The antibody Fv studied here covers a mixed surface of the molybdopterin synthase sulfur carrier subunit: a patch of β-strands, the start of a helix, an acidic loop and the C-terminal tail.

Target sequence: MPKVTVRYWAAAKAAAGVAEEPYDADTLADALAAVRARHPGELTRVLQRCSFLVDGDPVGTRAHETVRLAEGGTVEVLPPFAGG

Starting Fv: VH: QVQLQESGPGLVKPSQTLSLTCSFSGFSVSSKTSVVGWIRQPSGKGLEWLAYIIGNGLLSYNPSLKSRLTISKDTSKNQVSLKITSVTAADTAVYFCARAHELLPEYWGQGTLVTVSS VL: DIQMTQSTSSLSASVGDRVTITCRASQRIHKELAWYQQKPGKAVKLLIYYADKLQSGVPSRFSGSGSGTDYTLTISSLQQEDFATYFCQQGYTASTTFGQGTKLEIK

Here is the predicted structure of the unmutated complex.
Amino acid sequence: MPKVTVRYWAAAKAAAGVAEEPYDADTLADALAAVRARHPGELTRVLQRCSFLVDGDPVGTRAHETVRLAEGGTVEVLPPFAGG
Amino acid sequence: QVQLQESGPGLVKPSQTLSLTCSFSGFSVSSKTSVVGWIRQPSGKGLEWLAYIIGNGLLSYNPSLKSRLTISKDTSKNQVSLKITSVTAADTAVYFCARAHELLPEYWGQGTLVTVSS
Amino acid sequence: DIQMTQSTSSLSASVGDRVTITCRASQRIHKELAWYQQKPGKAVKLLIYYADKLQSGVPSRFSGSGSGTDYTLTISSLQQEDFATYFCQQGYTASTTFGQGTKLEIK
């Protein structure tokens, strides 16, 4: 499984209580499931409205299970966007 | 050393499109976590965020202006641009570009005045 | 949207004074707050980020504090070059907003 860094911004960072964390995951869906398992409270609620970048690329409306992660890659967890 | 410079038309007639460009040195807009955007200040008024472009193309617009705003970046020129359509006198302001750390503007340009007048 | 309120629009002070400027958010912003200095004809300068972290190159006489909804910027011994307008900004949500500003004037 790729080793990735999950980085939290703004409201997501406040909910996580840390700026970044390492995870082992093959897909974005697997990484986010692991994040929810480690943070079952406020961050799990905030994640429902977050936007994501994988290696700088917006995920948009793609199904998270189709978004593959690379070894040494990054997942940026961005705060809820209005209208977006 | 990070430097930002705005370029704009100075004067725009009502109903036209206002186009602004921000040029960067000491920083690449192609960074995976770059956040670059625009903030304006009407004379004697407060600051108003307009738009950010994040990473490789995540767009964030001020909802009250979203229908009139377009932000884009040109990585080959190391530039970010903003267009505002259908301008009125209410769009007269000093326009700043900025590079942010996350959502907090870190480096700002000096600003460029745009006046909307007949 | 989160409203950022600076209740004081201007302050008069002398060189050497300790000055405190306040900013209140309409909801908790968890220290996702910055302070800026604006002078006419100059680029806006970031002073403080994450409520209490000093930006590189900013004199140590500047400090920030606060949590929840209430935040302060302090200048411990005012210098001639510190006469400017100061404003706060929340970066907690994507619809980021600014305070109205506090103009610091020479007494």
């Amino acid at each position: 499984m790729p080793k990735v860094t999950v980085r939290y911004w703004a409201a997501a960072k406040a909910a996580a209580g840390v700026a970044e964390e390492p995870y082992d995951a093959d897909t974005l869906a697997d990484a986010l499931a692991a994040v929810r398992a480690r943070h079952p409270g406020e961050l799990t609620r905030v994640l429902q409205r977050c936007s994501f970048l994988v290696d700088g690329d917006p995920v948009g409306t793609r199904a998270h299970e189709t978004v593959r992660l690379a070894e040494g890659g990054t997942v940026e967890v961005l705060p809820p966007f209005a209208g977006g | 050393q990070v430097q930002l410079q705005e370029s704009g038309p100075g004067l725009v007639k009502p109903s036209q499109t206002l186009s602004l460009t921000c040029s960067f040195s000491g920083f690449s807009v192609s960074s995976k976590t770059s956040v670059v955007g625009w903030i304006r200040q009407p004379s004697g008024k407060g600051l108003e965020w307009l738009a950010y472009i994040i990473g490789n193309g995540l767009l964030s617009y001020n909802p009250s202006l979203k229908s009139r705003l377009t932000i884009s970046k040109d990585t080959s020129k190391n530039q970010v641009s903003l267009k505002i359509t259908s301008v009125t006198a209410a769009d007269t302001a000093v326009y700043f570009c900025a590079r942010a750390h996350e959502l907090l503007p870190e480096y700002w340009g000096q600003g460029t005045l745009v006046t909307v007048s007949s | 949207d989160i409203q950022m309120t600076q209740s004081t629009s201007s302050l008069s002070a002398s060189v050497g004074d300790r000055v405190t400027i306040t900013c209140r958010a309409s909801q908790r912003i968890h220290k996702e707050l910055a302070w800026y200095q604006q002078k006419p004809g100059k680029a806006v300068k970031l002073l403080i980020y994450y409520a209490d972290k000093l930006q590189s190159g900013v004199p140590s006489r500047f400090s920030g504090s606060g949590s929840g909804t209430d935040y302060t910027l302090t200048i411990s011994s005012l210098q001639q070059e510190d006469f400017a307008t100061y404003f706060c900004q929340q970066g907690y949500t994507a619809s980021t907003t600014f305070g109205q500003g506090t103009k610091l004037e020479i007494k």

Binder residues are marked HC (heavy chain) or LC (light chain), and unmarked residues belong to the target. Numbering runs sequentially along each chain. All structures and effects on binding are computed, not measured. Each mutant is compared with the parent sequence, the best design up to that point.

The first mutant is HC G57->M + LC G91->S. These glycines only graze P58 and A10, respectively. The result is a predicted loss, so the parent sequence stands. HC M57 lies against L53, P58 and F81, but neighbouring HC N56 loses its backbone hydrogen bond to G56. The loop may need glycine's flexibility, although the two substitutions are not separated.

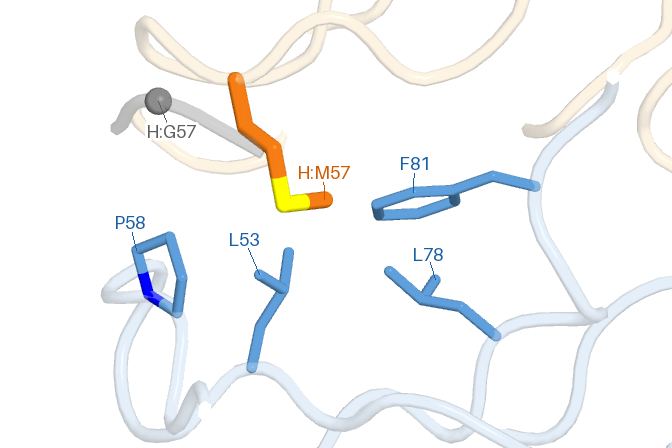
HC G57->M, with the old residue in gray, the new side chain in orange and target L53, P58, L78 and F81 in blue. Throughout, dashed lines are the polar contacts of just the one model drawn; the text counts only contacts that most of the models share.

Next comes LC E32->Q + LC Y50->W + LC G91->V + LC Y92->A. LC E32 touches A10 and forms a salt bridge with K13, LC Y50 hydrogen-bonds to K13, LC G91 grazes A10, and LC Y92 pairs its backbone with A11. A large predicted loss rules this mutant out. The Fv shifts, and none of the new residues keeps a steady contact. Removing the charge opposite K13 probably contributes.

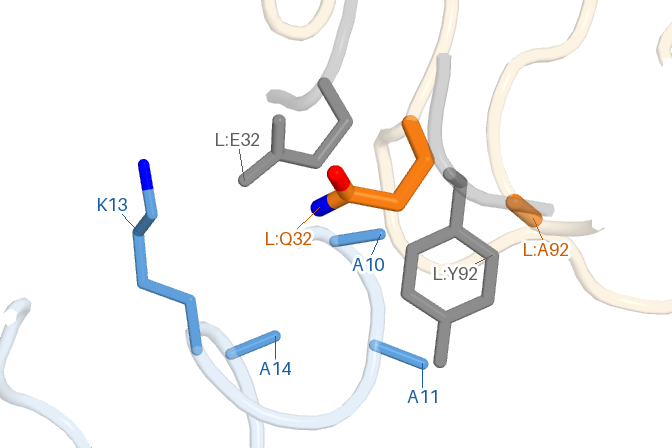
LC E32->Q and LC Y92->A beside target A10, A11, K13 and A14.

In HC K32->S + HC V35->T + HC A100->G + LC A94->S, the lysine rests on D55 and G56, the valine on W9 and LC A94 on F81, while HC A100 has no stable contact. This mutant is dropped after a predicted loss. LC S94 adds a hydrogen bond to the P80 backbone, but HC S32 and HC T35 scarcely reach their partners. The lost packing may outweigh the new bond.

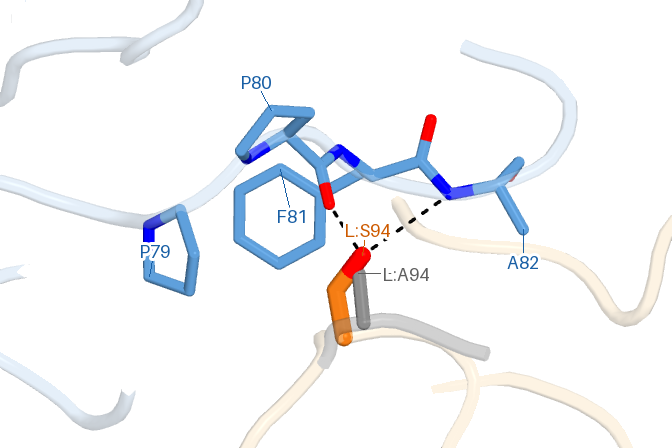
LC A94->S beside target P79, P80, F81 and A82.

HC E102->W replaces a CDR-H3 glutamate that lies against W9 and forms a salt bridge with K13. The predicted loss is large, and the glutamate stays. The mutant cannot be placed reliably on the target. Tryptophan offers K13 no negative charge and may also be too bulky beside W9.

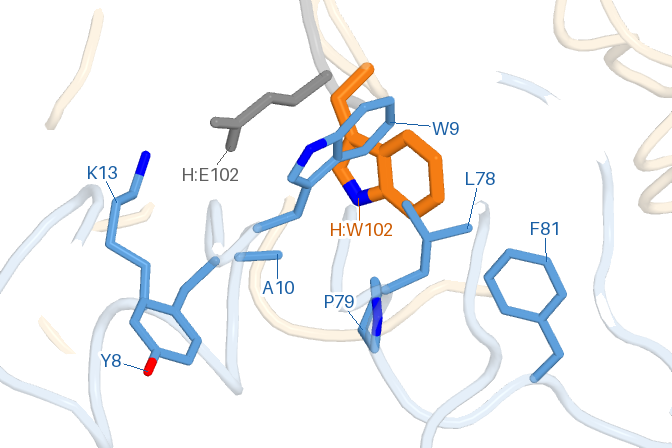
HC E102->W, overlaid on the parent's pose, with target W9, A10 and K13.

Consider HC N56->R + HC L103->F + LC K53->S + LC A94->S. HC N56 hydrogen-bonds to G56 and D57, HC L103 brushes A10 and P79, LC K53 has no steady partner, and LC A94 touches F81. Predicted binding is essentially unchanged, so the parent sequence is kept. The arginine forms a salt bridge with D57, the phenylalanine meets W9, A10 and P79, and LC S94 bonds to the P80 backbone. The contacts do not explain why these additions bring no benefit.

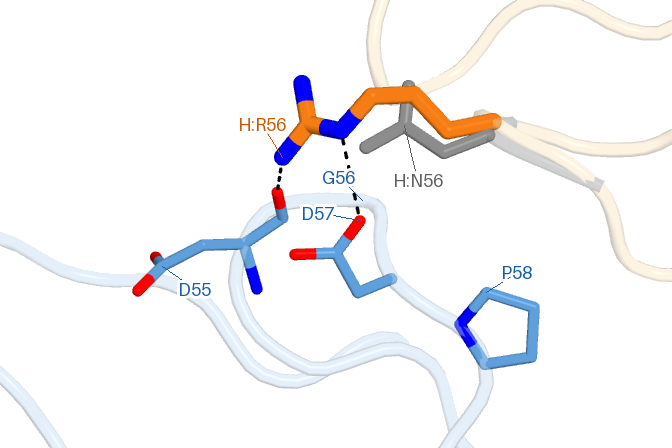
HC N56->R beside target D55, G56, D57 and P58.

LC T93->V changes a CDR-L3 threonine with no stable target contact. It gives a predicted gain and becomes the parent sequence. The valine packs against F81 and A82, and LC A94 gains a backbone hydrogen bond with P80. F81 trades its CDR-H2 contacts for HC P63 and LC S95. Swapping a hydroxyl for a methyl group probably gives this nonpolar stretch of the tail a better seat.

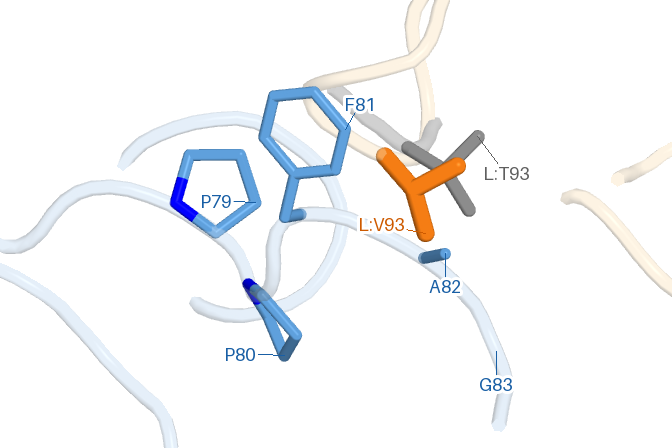
LC T93->V beside target P79 through G83.

In HC K32->R + HC L58->D, the lysine contacts D55 and G56, and the leucine contacts L53, P58 and L78. A predicted loss follows, and neither substitution is kept. The arginine retains the lysine's partners, whereas the aspartate loses L78. A carboxylate on a hydrophobic patch near an acidic loop is the likelier cause.

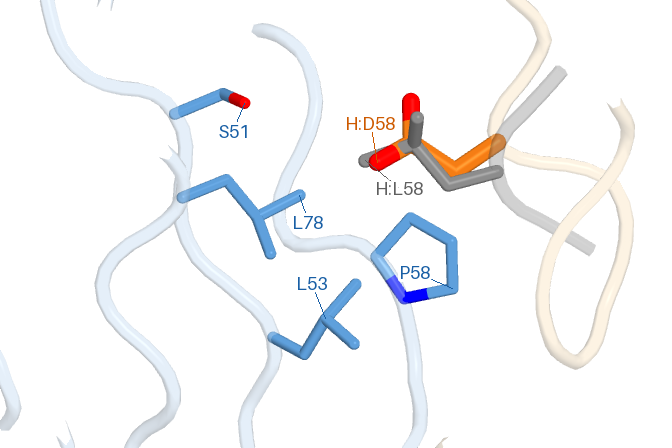
HC L58->D among target S51, L53, P58 and L78.

LC V93->T + LC A94->S alters the valine on F81 and A82 and the alanine that touches F81 and pairs its backbone with P80. The mutant shows a predicted loss and is set aside. The serine still contacts P80 and F81, but the threonine has no steady partner and LC S95 lets go of F81. This mirrors the earlier single substitution, again suggesting a need for nonpolar surface at LC 93.

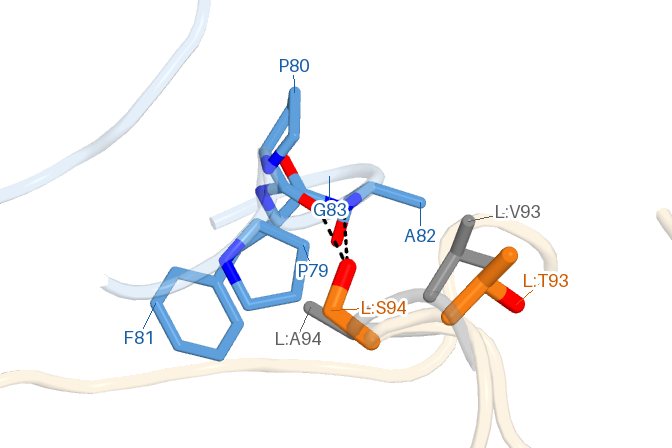
LC V93->T and LC A94->S beside target P79 through G83.

HC N56->R + HC L58->W changes the asparagine bonded to G56 and D57 and the leucine lying on L53, P58 and L78. Together they yield a predicted gain, and both enter the parent sequence. The arginine keeps the G56 backbone bond, adds a hydrogen bond to the D55 backbone and forms a salt bridge with D57. The tryptophan covers the leucine's patch and hydrogen-bonds to S51, while LC I2 and LC Q27 pick up G83 and G84. A cation plausibly suits the acidic loop and an indole the nonpolar patch, but neither can be credited alone.

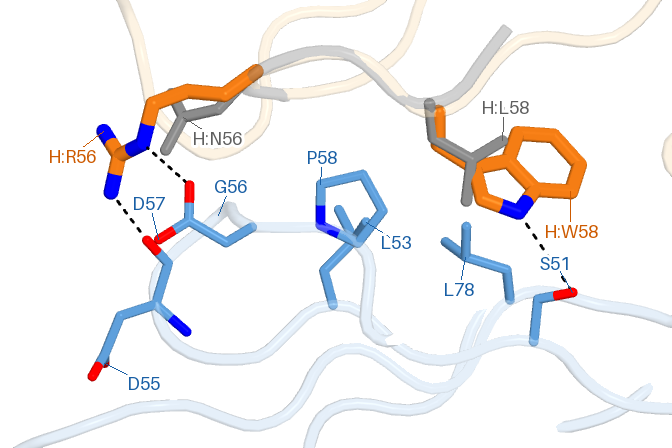
HC N56->R and HC L58->W with target S51, L53, D55 through P58, and L78.

HC S60->Y enlarges a serine that only skims F81. The prediction is neutral, leaving the parent sequence in place. The tyrosine reaches L78 and F81, but HC W58 loses its hydrogen bond to S51, and the effects may cancel.

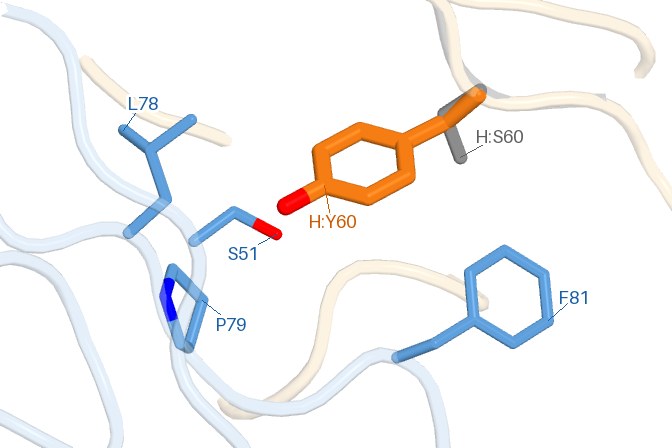
HC S60->Y with target S51, L78, P79 and F81.

The same substitution appears in HC S31->D + HC S60->Y + HC P105->I + LC Y50->W. HC S31 and HC P105 lack steady contacts, while HC S60 skims F81 and LC Y50 now only brushes K13. The outcome is a predicted gain, and all four are carried forward. HC Y60 rests on F81, the other three make no firmer contact than before, and the hydrogen bond to S51 is again lost. Since the tyrosine alone is neutral, the contacts leave this gain unexplained.

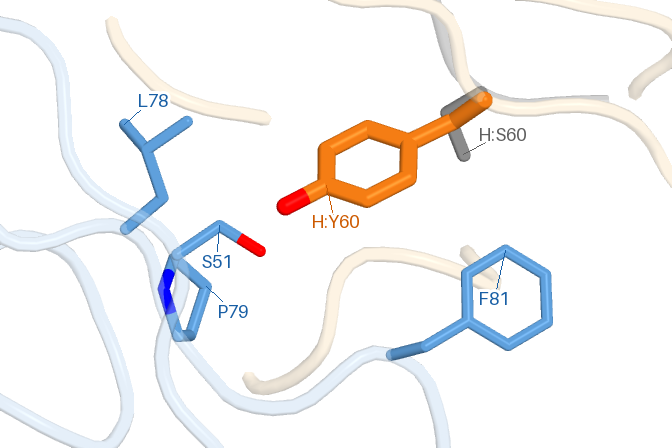
HC S60->Y in the combined mutant, with target S51, L78, P79 and F81.

Now take HC G55->P + HC Y60->L + LC E32->R + LC Y92->W. HC G55 grazes L53 and G56, HC Y60 contacts F81, LC E32 engages A10 and K13, and LC Y92 holds A11. This mutant suffers a large predicted loss and is discarded. No dependable binding geometry emerges. Arginine could repel K13 and proline could distort CDR-H2, but the individual effects are unknown.

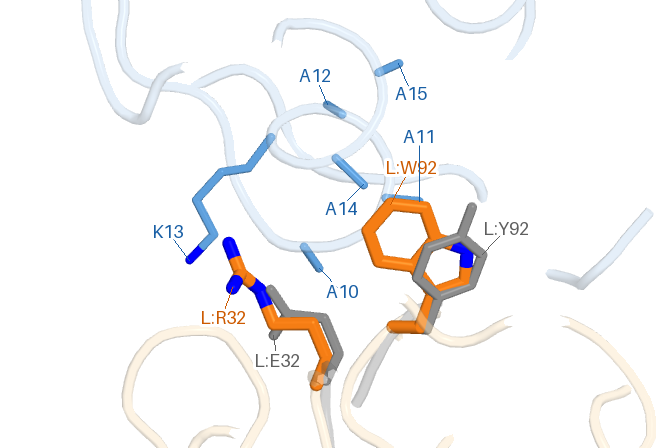
LC E32->R and LC Y92->W, overlaid on the parent's pose, with target A10 through A15.

HC G57->Y + HC E102->M + LC G91->Y + LC Y92->F replaces the glycines near P58 and A10, the glutamate engaging W9, A10 and K13, and the tyrosine on A11. The predicted loss is large, so the parent sequence remains. LC F92 preserves the A11 contacts. HC M102 lies along R7, Y8 and W9 without the glutamate's polar bonds, and HC R56 loses its hydrogen bonds to D55 and G56. Extra nonpolar contact apparently cannot replace these interactions.

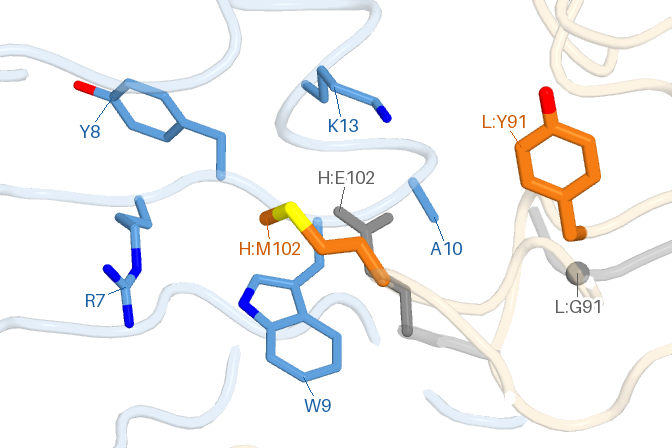
HC E102->M and LC G91->Y with target R7 through A10, and K13.

In HC W58->L + HC L103->F + LC W50->Y + LC A94->S, HC W58 covers S51, P58 and L78, HC L103 touches P79, LC W50 brushes K13, and LC A94 pairs its backbone with P80 and F81. There is no clear predicted gain or loss, and the parent sequence is retained. HC L58 contacts L53 and P58, HC F103 spans W9, L78 and P79, and LC S94 adds a bond to the P79 backbone. Either these additions offset the smaller residue at HC 58, or tryptophan contributes little there.

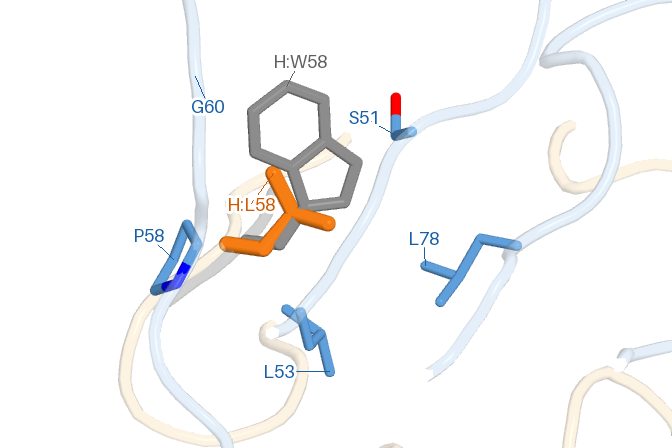
HC W58->L among target S51, L53, P58, G60 and L78.

HC I54->P + HC E102->P + LC H30->Y + LC Y92->N changes the isoleucine on W9, the glutamate bonded to A10 and K13, the histidine on A14 and the tyrosine on A11. It is rejected with a large predicted loss. The modelled complex is too uncertain to assign contacts. A salt bridge to K13 is necessarily gone, and the prolines may also deform their loops.

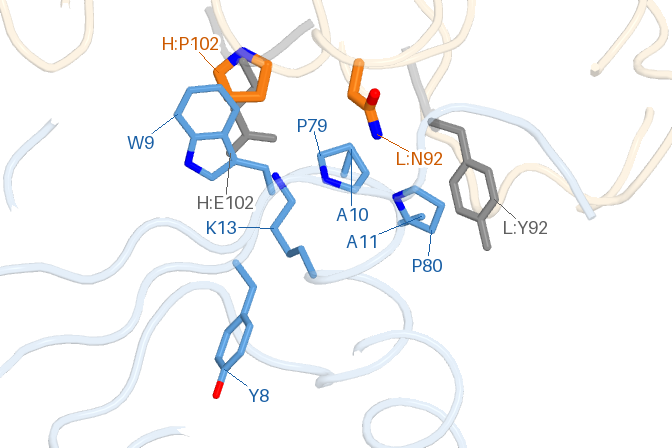
HC E102->P and LC Y92->N, overlaid on the parent's pose, with target W9, A10, A11 and K13.

HC I54->F changes only the isoleucine that rests on W9. It produces a large predicted loss, and isoleucine is kept. The phenylalanine still touches W9, but HC K32 leaves D55, HC T33 leaves E76 and LC I2 leaves G83. The larger ring probably disturbs the fit of the surrounding interface.

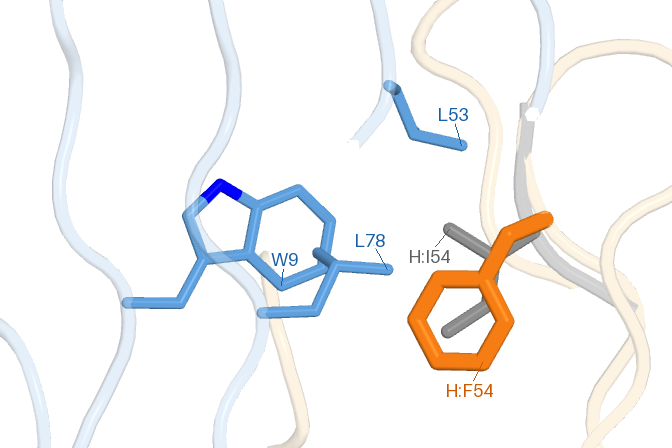
HC I54->F with target W9, L53 and L78.

The best design overall carries HC S31->D + HC N56->R + HC L58->W + HC S60->Y + HC P105->I + LC Y50->W + LC T93->V. It shows a large predicted gain over the starting Fv, and its interface is modelled with confidence.

Its sequence is: VH: QVQLQESGPGLVKPSQTLSLTCSFSGFSVSDKTSVVGWIRQPSGKGLEWLAYIIGRGWLYYNPSLKSRLTISKDTSKNQVSLKITSVTAADTAVYFCARAHELLIEYWGQGTLVTVSS VL: DIQMTQSTSSLSASVGDRVTITCRASQRIHKELAWYQQKPGKAVKLLIYWADKLQSGVPSRFSGSGSGTDYTLTISSLQQEDFATYFCQQGYVASTTFGQGTKLEIK

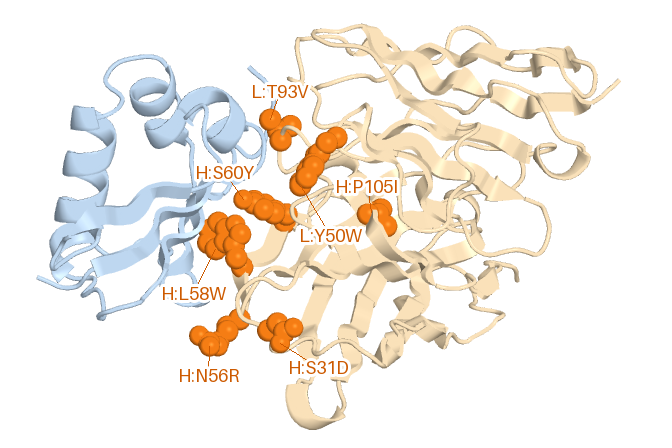
The whole final complex, with the target in pale blue, the binder in pale orange and side chains that differ from the start as orange spheres.

The predictions favor a binder that matches each part of this surface with its own chemistry. At the helix, they favor glutamates at HC 102 and LC 32 facing K13, with the backbone of LC 92 bonded to A11. W9 is best met by compact aliphatic side chains such as HC V35 and HC I54. Along the tail, valine at LC 93 gives the only predicted gain traced to a single substitution, packing against F81 and A82 while the adjacent CDR-L3 backbone pairs with the target's. At the acidic loop, arginine at HC 56 is favored together with a hydrophobic residue at HC 58, either tryptophan or, in one combination, leucine.

The clearest things to avoid are tryptophan at HC 102 and phenylalanine at HC 54, each enough for a large predicted loss. Combined mutants also argue against neutralizing or reversing the charges facing K13, placing an acid at HC 58, introducing prolines into the contacting heavy-chain loops, and enlarging HC G57 and LC G91 together. An added contact is not in itself a predicted gain, especially when it displaces a salt bridge or a backbone hydrogen bond.